# Refining a minibinder against a CopG family transcriptional regulator

## The starting design and how it sat

The starting design was a 93-residue minibinder modelled against a CopG family transcriptional regulator from Rhizobiaceae, whose sequence here may represent a single domain.

Target sequence: MQHFATSIPPKDIALLQTVLDAWCRQKNMPRSEAIKEAAVLISEYSRGVRSQIRLIDALVEQEIH

Starting binder sequence: SLIKEILARWLARFPFEEINENLSEYSDNYYLGPAVDEDGTVSLKVVDADDPDGDNPLFEASVSIDDSLETAIDKLAEENDLSEEMLEFLKEN

Predicted starting complex, target first:
């Protein structure tokens, strides 16, 4: 099987990091420590989510559970 | 998965959005981003804004998951003979 490189286009990197930064700023934590949150965003991105609102919702949902 | 964990670690650790803001002053068509293949090989790519999926990256270098940002950028510069000017923008100089 051909191995595919998994990459995130730069515009989508900016989207994800913008969401992650806003979350970390609200939680008063450094982004470098938000690895679990980054993993949530990566997972939602892999499922096709491209909306800031939906990405934030995913972080809220993870925090509750 | 390993790929998602690697990407998440880099997303949290590396300020790609800030680097790309600086890089845009050098060339507004160049964007730096991470890539991970299925076997866990980690790389950095500079892509053209007209090819945002990075199917044909302008520059590419394999890096280690444990590399510092500076080391990873140095590897990219060495493997692609990047100009000192471009390197200064990648390193925020």
């Amino acid at each position: 099987m051909q191995h595919f490189a998994t990459s995130i286009p730069p515009k989508d990197i900016a989207l994800l990091q913008t969401v992650l930064d806003a979350w970390c700023r609200q939680k008063n934590m450094p982004r470098s420590e938000a690895i679990k949150e980054a993993a949530v965003l990566i997972s939602e991105y892999s499922r096709g989510v491209r909306s800031q609102i939906r990405l934030i919702d995913a972080l809220v949902e993870q925090e509750i559970h | 998965s390993l790929i998602k964990e690697i990407l998440a670690r880099w997303l949290a650790r590396f300020p790609f959005e800030e680097i790309n803001e600086n890089l845009s002053e050098y060339s507004d068509n160049y964007y730096l981003g991470p890539a991970v293949d299925e076997d866990g090989t980690v790389s950095l790519k500079v892509v053209d804004a007209d090819d945002p999926d990075g199917d044909n990256p302008l520059f590419e270098a394999s890096v280690s998951i444990d590399d510092s940002l500076e080391t990873a950028i140095d590897k990219l510069a060495e493997e692609n003979d990047l100009s000192e000017e471009m390197l200064e923008f990648l390193k925020e100089n």

Every structure and every verdict on binding below came from computation, not from experiment.

The binder's first helix lay across a largely nonpolar, helical face of the target. Binder K4 and L7 rested against target I42, A8 against target A38 and A39, and R9 and A12 against target I35. Binder L11 nestled among target L16, Q17, A38 and I42.

Target Q17 was a polar hub, making hydrogen bonds with the backbone of binder L11, F14, F16 and E17. Binder E17 also formed a salt bridge with target R31, but lay close to the negative charge of target D21. Farther along, the binder's first strand followed the target's N-terminal loop, with binder V36 and E38 pairing backbone to backbone with target T6 and F4. Binder Y31 met target P10, while F16 and P34 met target I13.

Each step below altered the template, meaning the best design so far, and was judged against it. Substitutions always refer to the binder.

## Step 1: L11->E + E38->I

L11->E + E38->I was predicted to be strongly deleterious. The variant could not be placed reliably on the target, so its contacts were unknown. Putting a charge where leucine had met target L16, A38 and I42 was a plausible cause, although the loop substitution beside target F4 may have contributed. The template was unchanged.

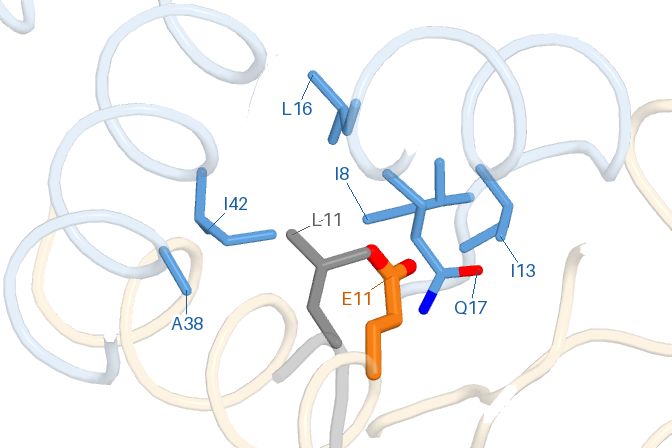
L11->E is shown with the variant laid onto the earlier design's pose, the old side chain in gray, the new one in orange, and target residues including L16, Q17, A38 and I42 in blue. Here and below, any dashes link polar atoms that lie close in one sampled model; the text follows the consensus of the predictions, so the two can differ.

## Step 2: L7->D

L7->D was predicted to be neutral and was not kept. Leucine had leaned on target I42, whereas the shorter aspartate only grazed it. Binder K4 also lost its contact with I42, and binder D37 its contact with target A5. These interactions appeared to carry little weight.

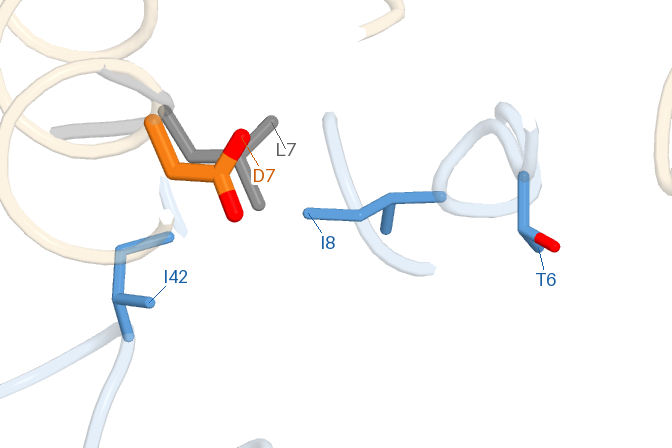
L7->D is shown beside target T6, I8 and I42.

## Step 3: G33->L

With G33->L, the design ranked far higher and became the template. Glycine in the first strand had made no consistent contact, but leucine reached target P10. Backbone hydrogen bonds also appeared between binder F14 and target R31, and between binder D53 and target S7. Covering the nonpolar proline ring probably helped, and replacing a flexible glycine may have steadied the strand.

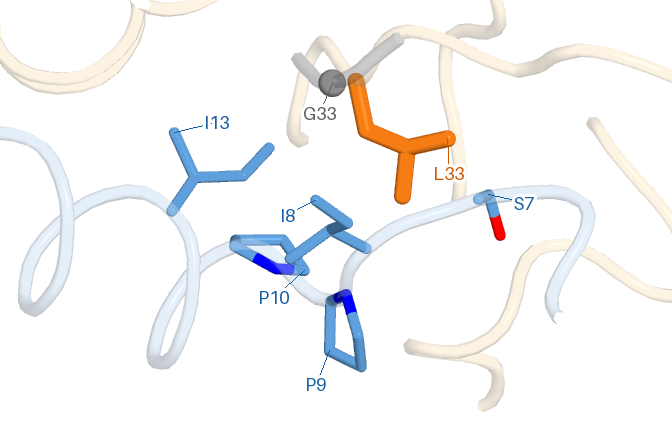
G33->L is shown with target S7, I8, P9, P10 and I13.

## Step 4: A8->G + E17->L

A8->G + E17->L was expected to hurt and was dropped. Without its methyl group, position 8 merely brushed target A38 and A39, and glycine also tends to weaken helices. Leucine at position 17 preserved the contact with target A14 and the backbone bond to Q17, but could not replace glutamate's hydrogen bond to target T18. It removed a negative charge near target D21, yet binder E18 now lay close to that aspartate. Either substitution could have caused the decline.

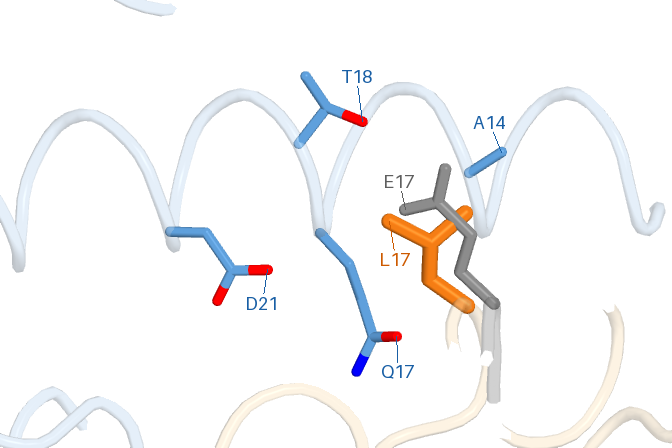
E17->L is shown with target A14, Q17, T18 and D21.

## Step 5: P15->L

P15->L ranked far lower and was rejected. Proline had made only glancing contact with target Q17 and R31, yet the leucine variant had no dependable placement. Such light contacts did not explain the result. Proline's rigid ring may instead have shaped the loop whose neighboring backbone groups bonded to target Q17.

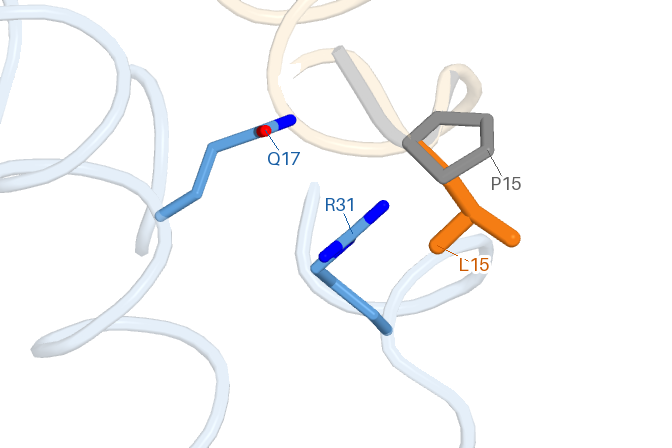
P15->L is shown near target Q17 and R31.

## Step 6: K45->Y

K45->Y was predicted to be beneficial and joined G33->L in the template. Lysine in the second strand had no lasting contact with the target, and tyrosine only skimmed target A5. That contact offered little explanation, though tyrosine's preference for strands may have played a part.

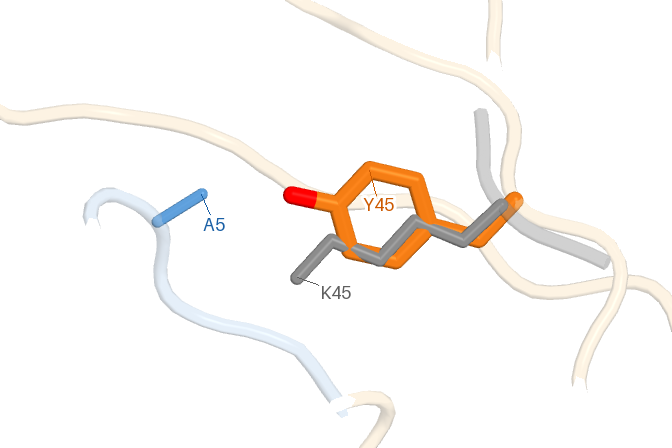
K45->Y is shown next to target A5.

## Step 7: F14->I + A35->Y

F14->I + A35->Y was expected to hurt badly and was discarded. Position 14 retained its backbone bond to target Q17 but lost the one to R31. Tyrosine pressed against target T6, which alanine had hardly reached, while binder D37 parted from target A5. A branched residue could have distorted the loop, or the large ring could have disturbed the strand, but the pair did not separate these possibilities.

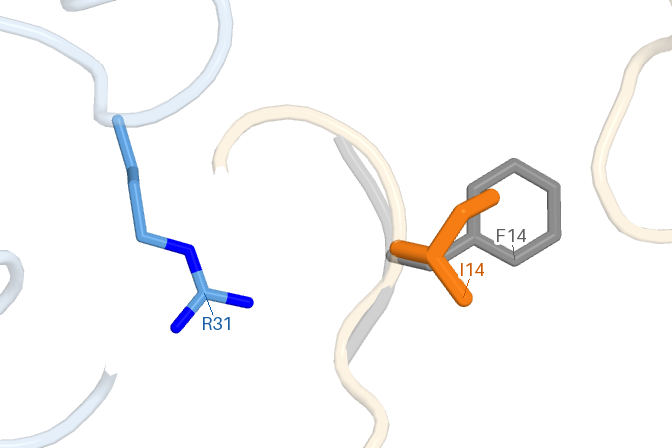
F14->I is shown with target R31.

## Step 8: K4->E

K4->E ranked about level with the template and was not adopted. Glutamate lay against target I42 as lysine had and added a hydrogen bond to target S46, while binder L7 gained contact with target I8. The charge at position 4 seemed to matter little, and the new bond may have gained little over bonding to water.

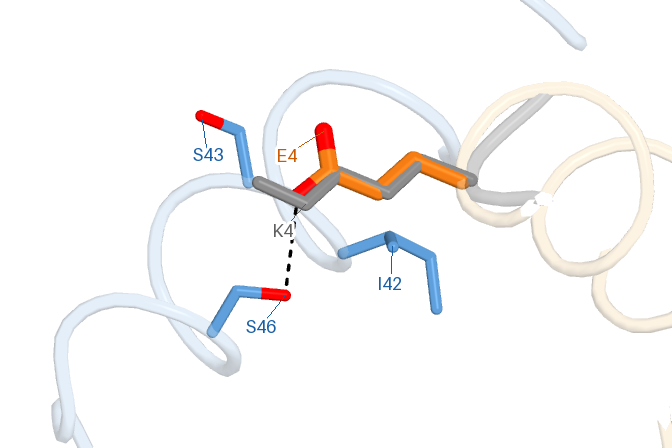
K4->E is shown with target I42, S43 and S46.

## Step 9: F14->I + P34->L

F14->I + P34->L was predicted to be strongly deleterious, so the template stood. This time isoleucine preserved the backbone bonds to target Q17 and R31. Leucine at position 34 gave up proline's contact with target I13 and scarcely reached T6. Binder R13 gained contact with target S32, but binder I3 and A12 came away from target T6 and I35, and binder E17 lost its backbone bond to Q17.

Removing the proline may have shifted the interface. However, F14->I had now appeared in two poorly ranked pairs without being tested alone, so it also remained suspect.

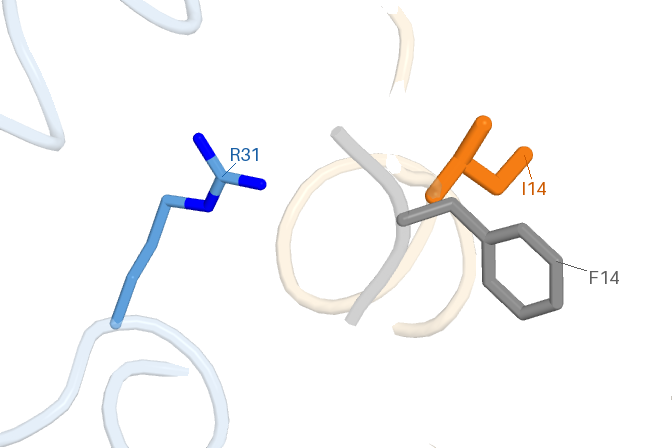
F14->I in this variant is shown beside target R31.

## Step 10: L11->M + A12->T

L11->M + A12->T ranked lower and was set aside. Methionine still met target L16 and Q17 but no longer lay against A38 or I42. Threonine maintained alanine's backbone bond to target R31 and its contact with I35, and added packing against R31. Methionine may have fitted less snugly than leucine, or threonine, which branches close to the backbone, may have strained the helix.

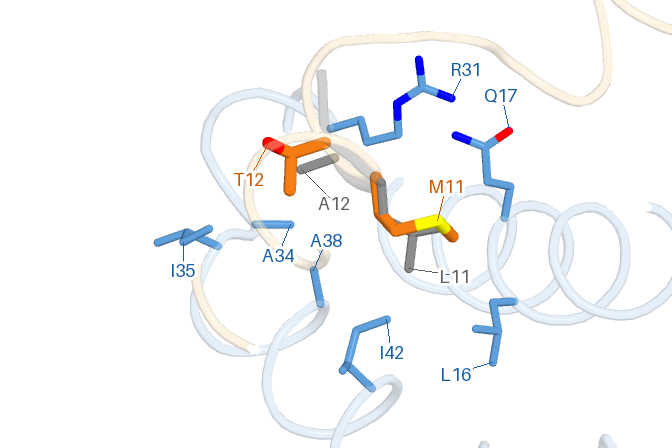
L11->M + A12->T is shown with target residues including L16, Q17, R31, I35, A38 and I42.

## Step 11: A12->T + P15->E

A12->T + P15->E was expected to hurt severely and was not kept. Threonine again leaned on target R31. Glutamate formed a salt bridge with that arginine but also approached the negative charge of target D21. Binder L7 gained contact with target I8, and binder L11 a backbone bond to R31. Binder E17 no longer lay near D21, but it lost its backbone bond to target Q17.

The new interactions evidently did not cover the cost. Read alongside step 5, this suggested that the loop needed its proline, though threonine's share was unresolved.

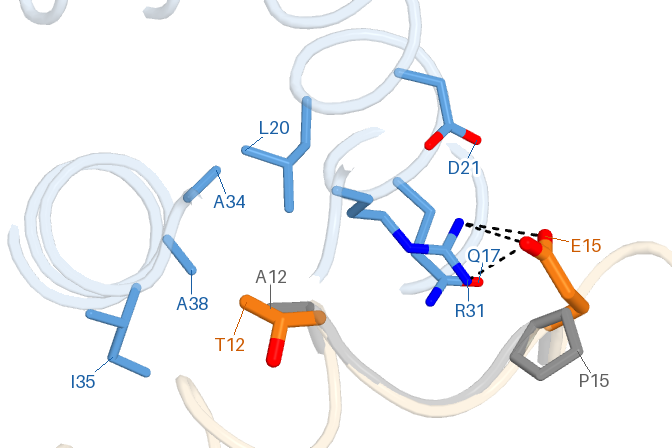
A12->T + P15->E is shown with target residues including Q17, D21, R31 and I35.

## Step 12: P52->E + F89->Y

P52->E + F89->Y was predicted to be neutral and left the template unchanged. Proline had sat at the fringe of target P9 and P10, and glutamate made fuller contact with P10 to no evident advantage. Position 89, in the fourth helix, had no regular contact with the target as either residue.

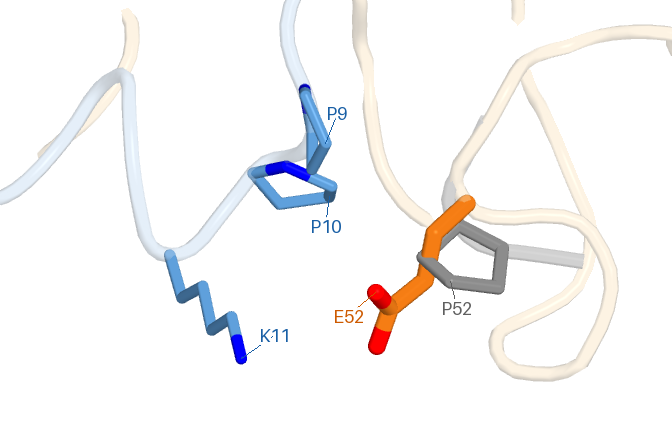
P52->E is shown near target P9, P10 and K11.

## Step 13: K4->Y + L11->W

K4->Y + L11->W ranked far lower and was rejected. No trustworthy binding arrangement emerged. In the template, both original residues had touched target I42, with leucine also flanked by target L16, Q17 and A38. Tryptophan was plausibly too large for that space, although position 4's tolerance of glutamate did not guarantee room for tyrosine.

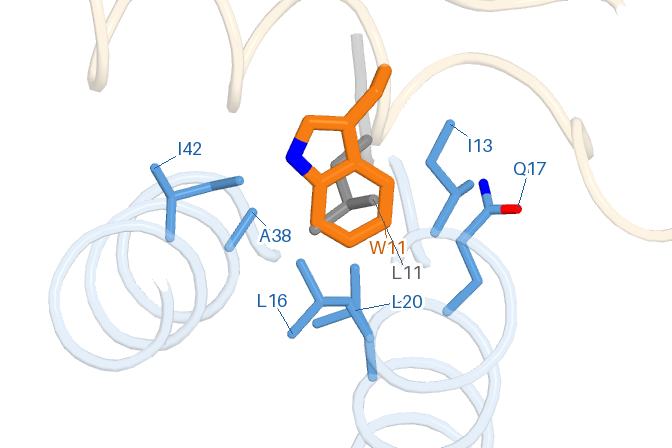
L11->W is shown with target I13, L16, Q17, L20, A38 and I42.

## Step 14: P52->E

On its own, P52->E was predicted to be neutral and was not adopted. Glutamate again turned a marginal contact with target P10 into a closer one. Comparison with step 12 implied that F89->Y had also made little difference.

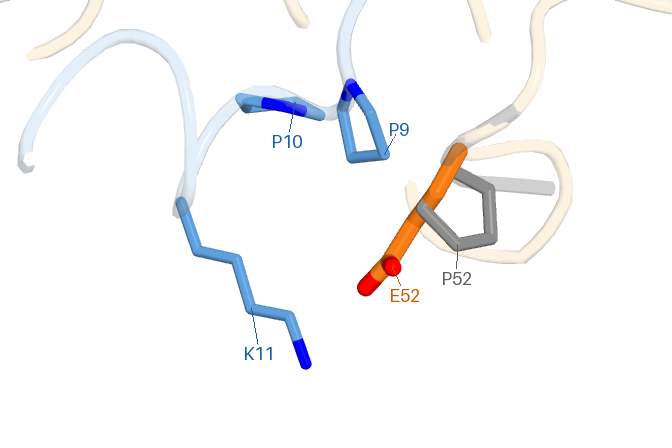
P52->E alone is shown with target P9, P10 and K11.

## Step 15: E17->G + L33->G

E17->G + L33->G was predicted to be strongly deleterious and was discarded. Glycine at position 17 held the backbone bond to target Q17 but forfeited the contact with A14 and the hydrogen bond to T18. Glycine at position 33 lost target P10 and only grazed I13, and binder D53 lost its bond to target S7. Binder A35 and Y45 gained contact with S7, and Y45 bonded to the backbone of target I8, without compensating. Undoing step 3 probably explained much of the decline, and a glycine in the second helix may have added to it.

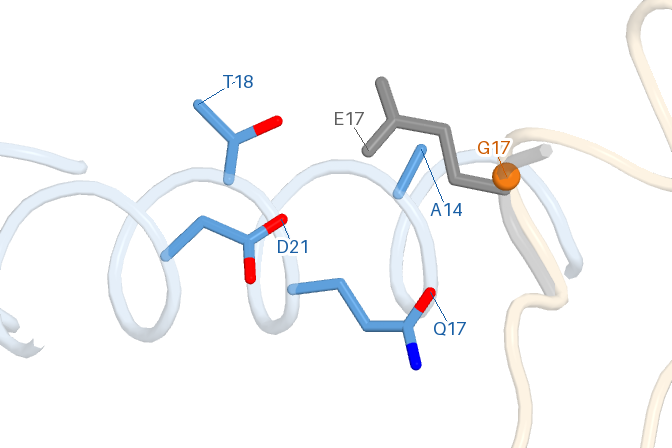
E17->G is shown with target A14, Q17, T18 and D21.

## Step 16: W10->L + P52->E

W10->L + P52->E was expected to help and became the template. Tryptophan had lightly touched target Q17, whereas leucine made no consistent contact, and position 52 stayed at the margin of target P9 and P10. A backbone bond to target S7 now came from binder P34 instead of D53, and binder L11 lost contact with target A38.

Because P52->E alone had been neutral, the gain pointed to W10->L, by itself or in combination. The contacts gave no clear reason, though a smaller side chain may have let the first helix settle differently.

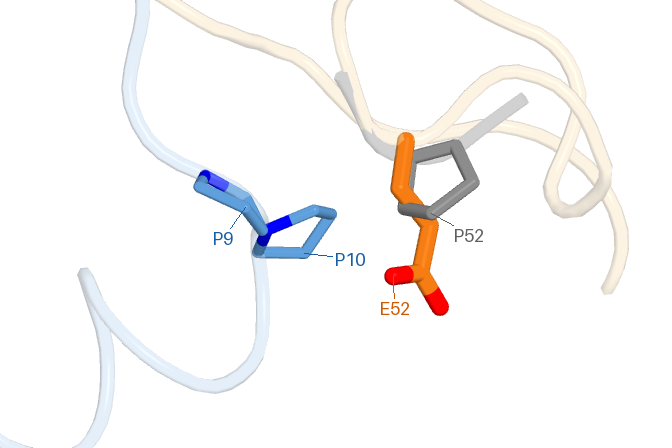
P52->E is shown beside target P9 and P10.

## The resulting design

The best design came from step 16 and carried W10->L + G33->L + K45->Y + P52->E. It ranked far higher than the starting design, and its interface was predicted with confidence.

Final binder sequence: SLIKEILARLLARFPFEEINENLSEYSDNYYLLPAVDEDGTVSLYVVDADDEDGDNPLFEASVSIDDSLETAIDKLAEENDLSEEMLEFLKEN

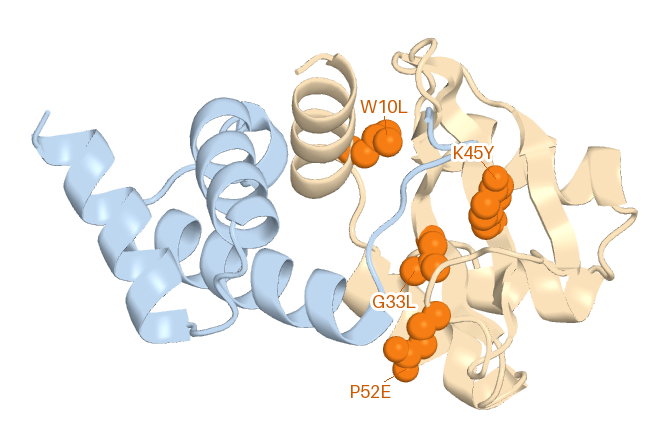
The whole final complex is shown with the target in pale blue, the binder in pale orange and the side chains that differ from the start as orange spheres.

## What this target wanted from a binder

The predictions favored a close nonpolar fit along the binder's first helix, with leucine at position 11 against target L16 and I42, and small alanines at 8 and 12 against target A38, A39 and I35. They also favored keeping binder F14 and P15 in the turn whose backbone bonded to target Q17, with binder F16 against target I13 and binder E17 bonding to target T18.

Along the first strand, the clearest predicted gain came from leucine at position 33, which joined binder Y31 against target P10. Binder P34 against target I13 and the backbone pairing of binder V36 with target T6 completed that edge. Tyrosine at 45 and leucine at 10, the latter tested only with glutamate at 52, were favored despite little direct contact. Positions 4, 7 and 52 each accepted an acidic residue with little predicted effect.

The predictions argued most directly against replacing binder P15. On the less certain evidence of paired substitutions, they also disfavored glutamate, methionine or tryptophan at 11, glycine at 8 or 17, threonine at 12, isoleucine at 14, and larger side chains at 34 or 35. Overall, they favored covering target P10 and preserving the backbone around target Q17 over simply adding a hydrogen bond or salt bridge.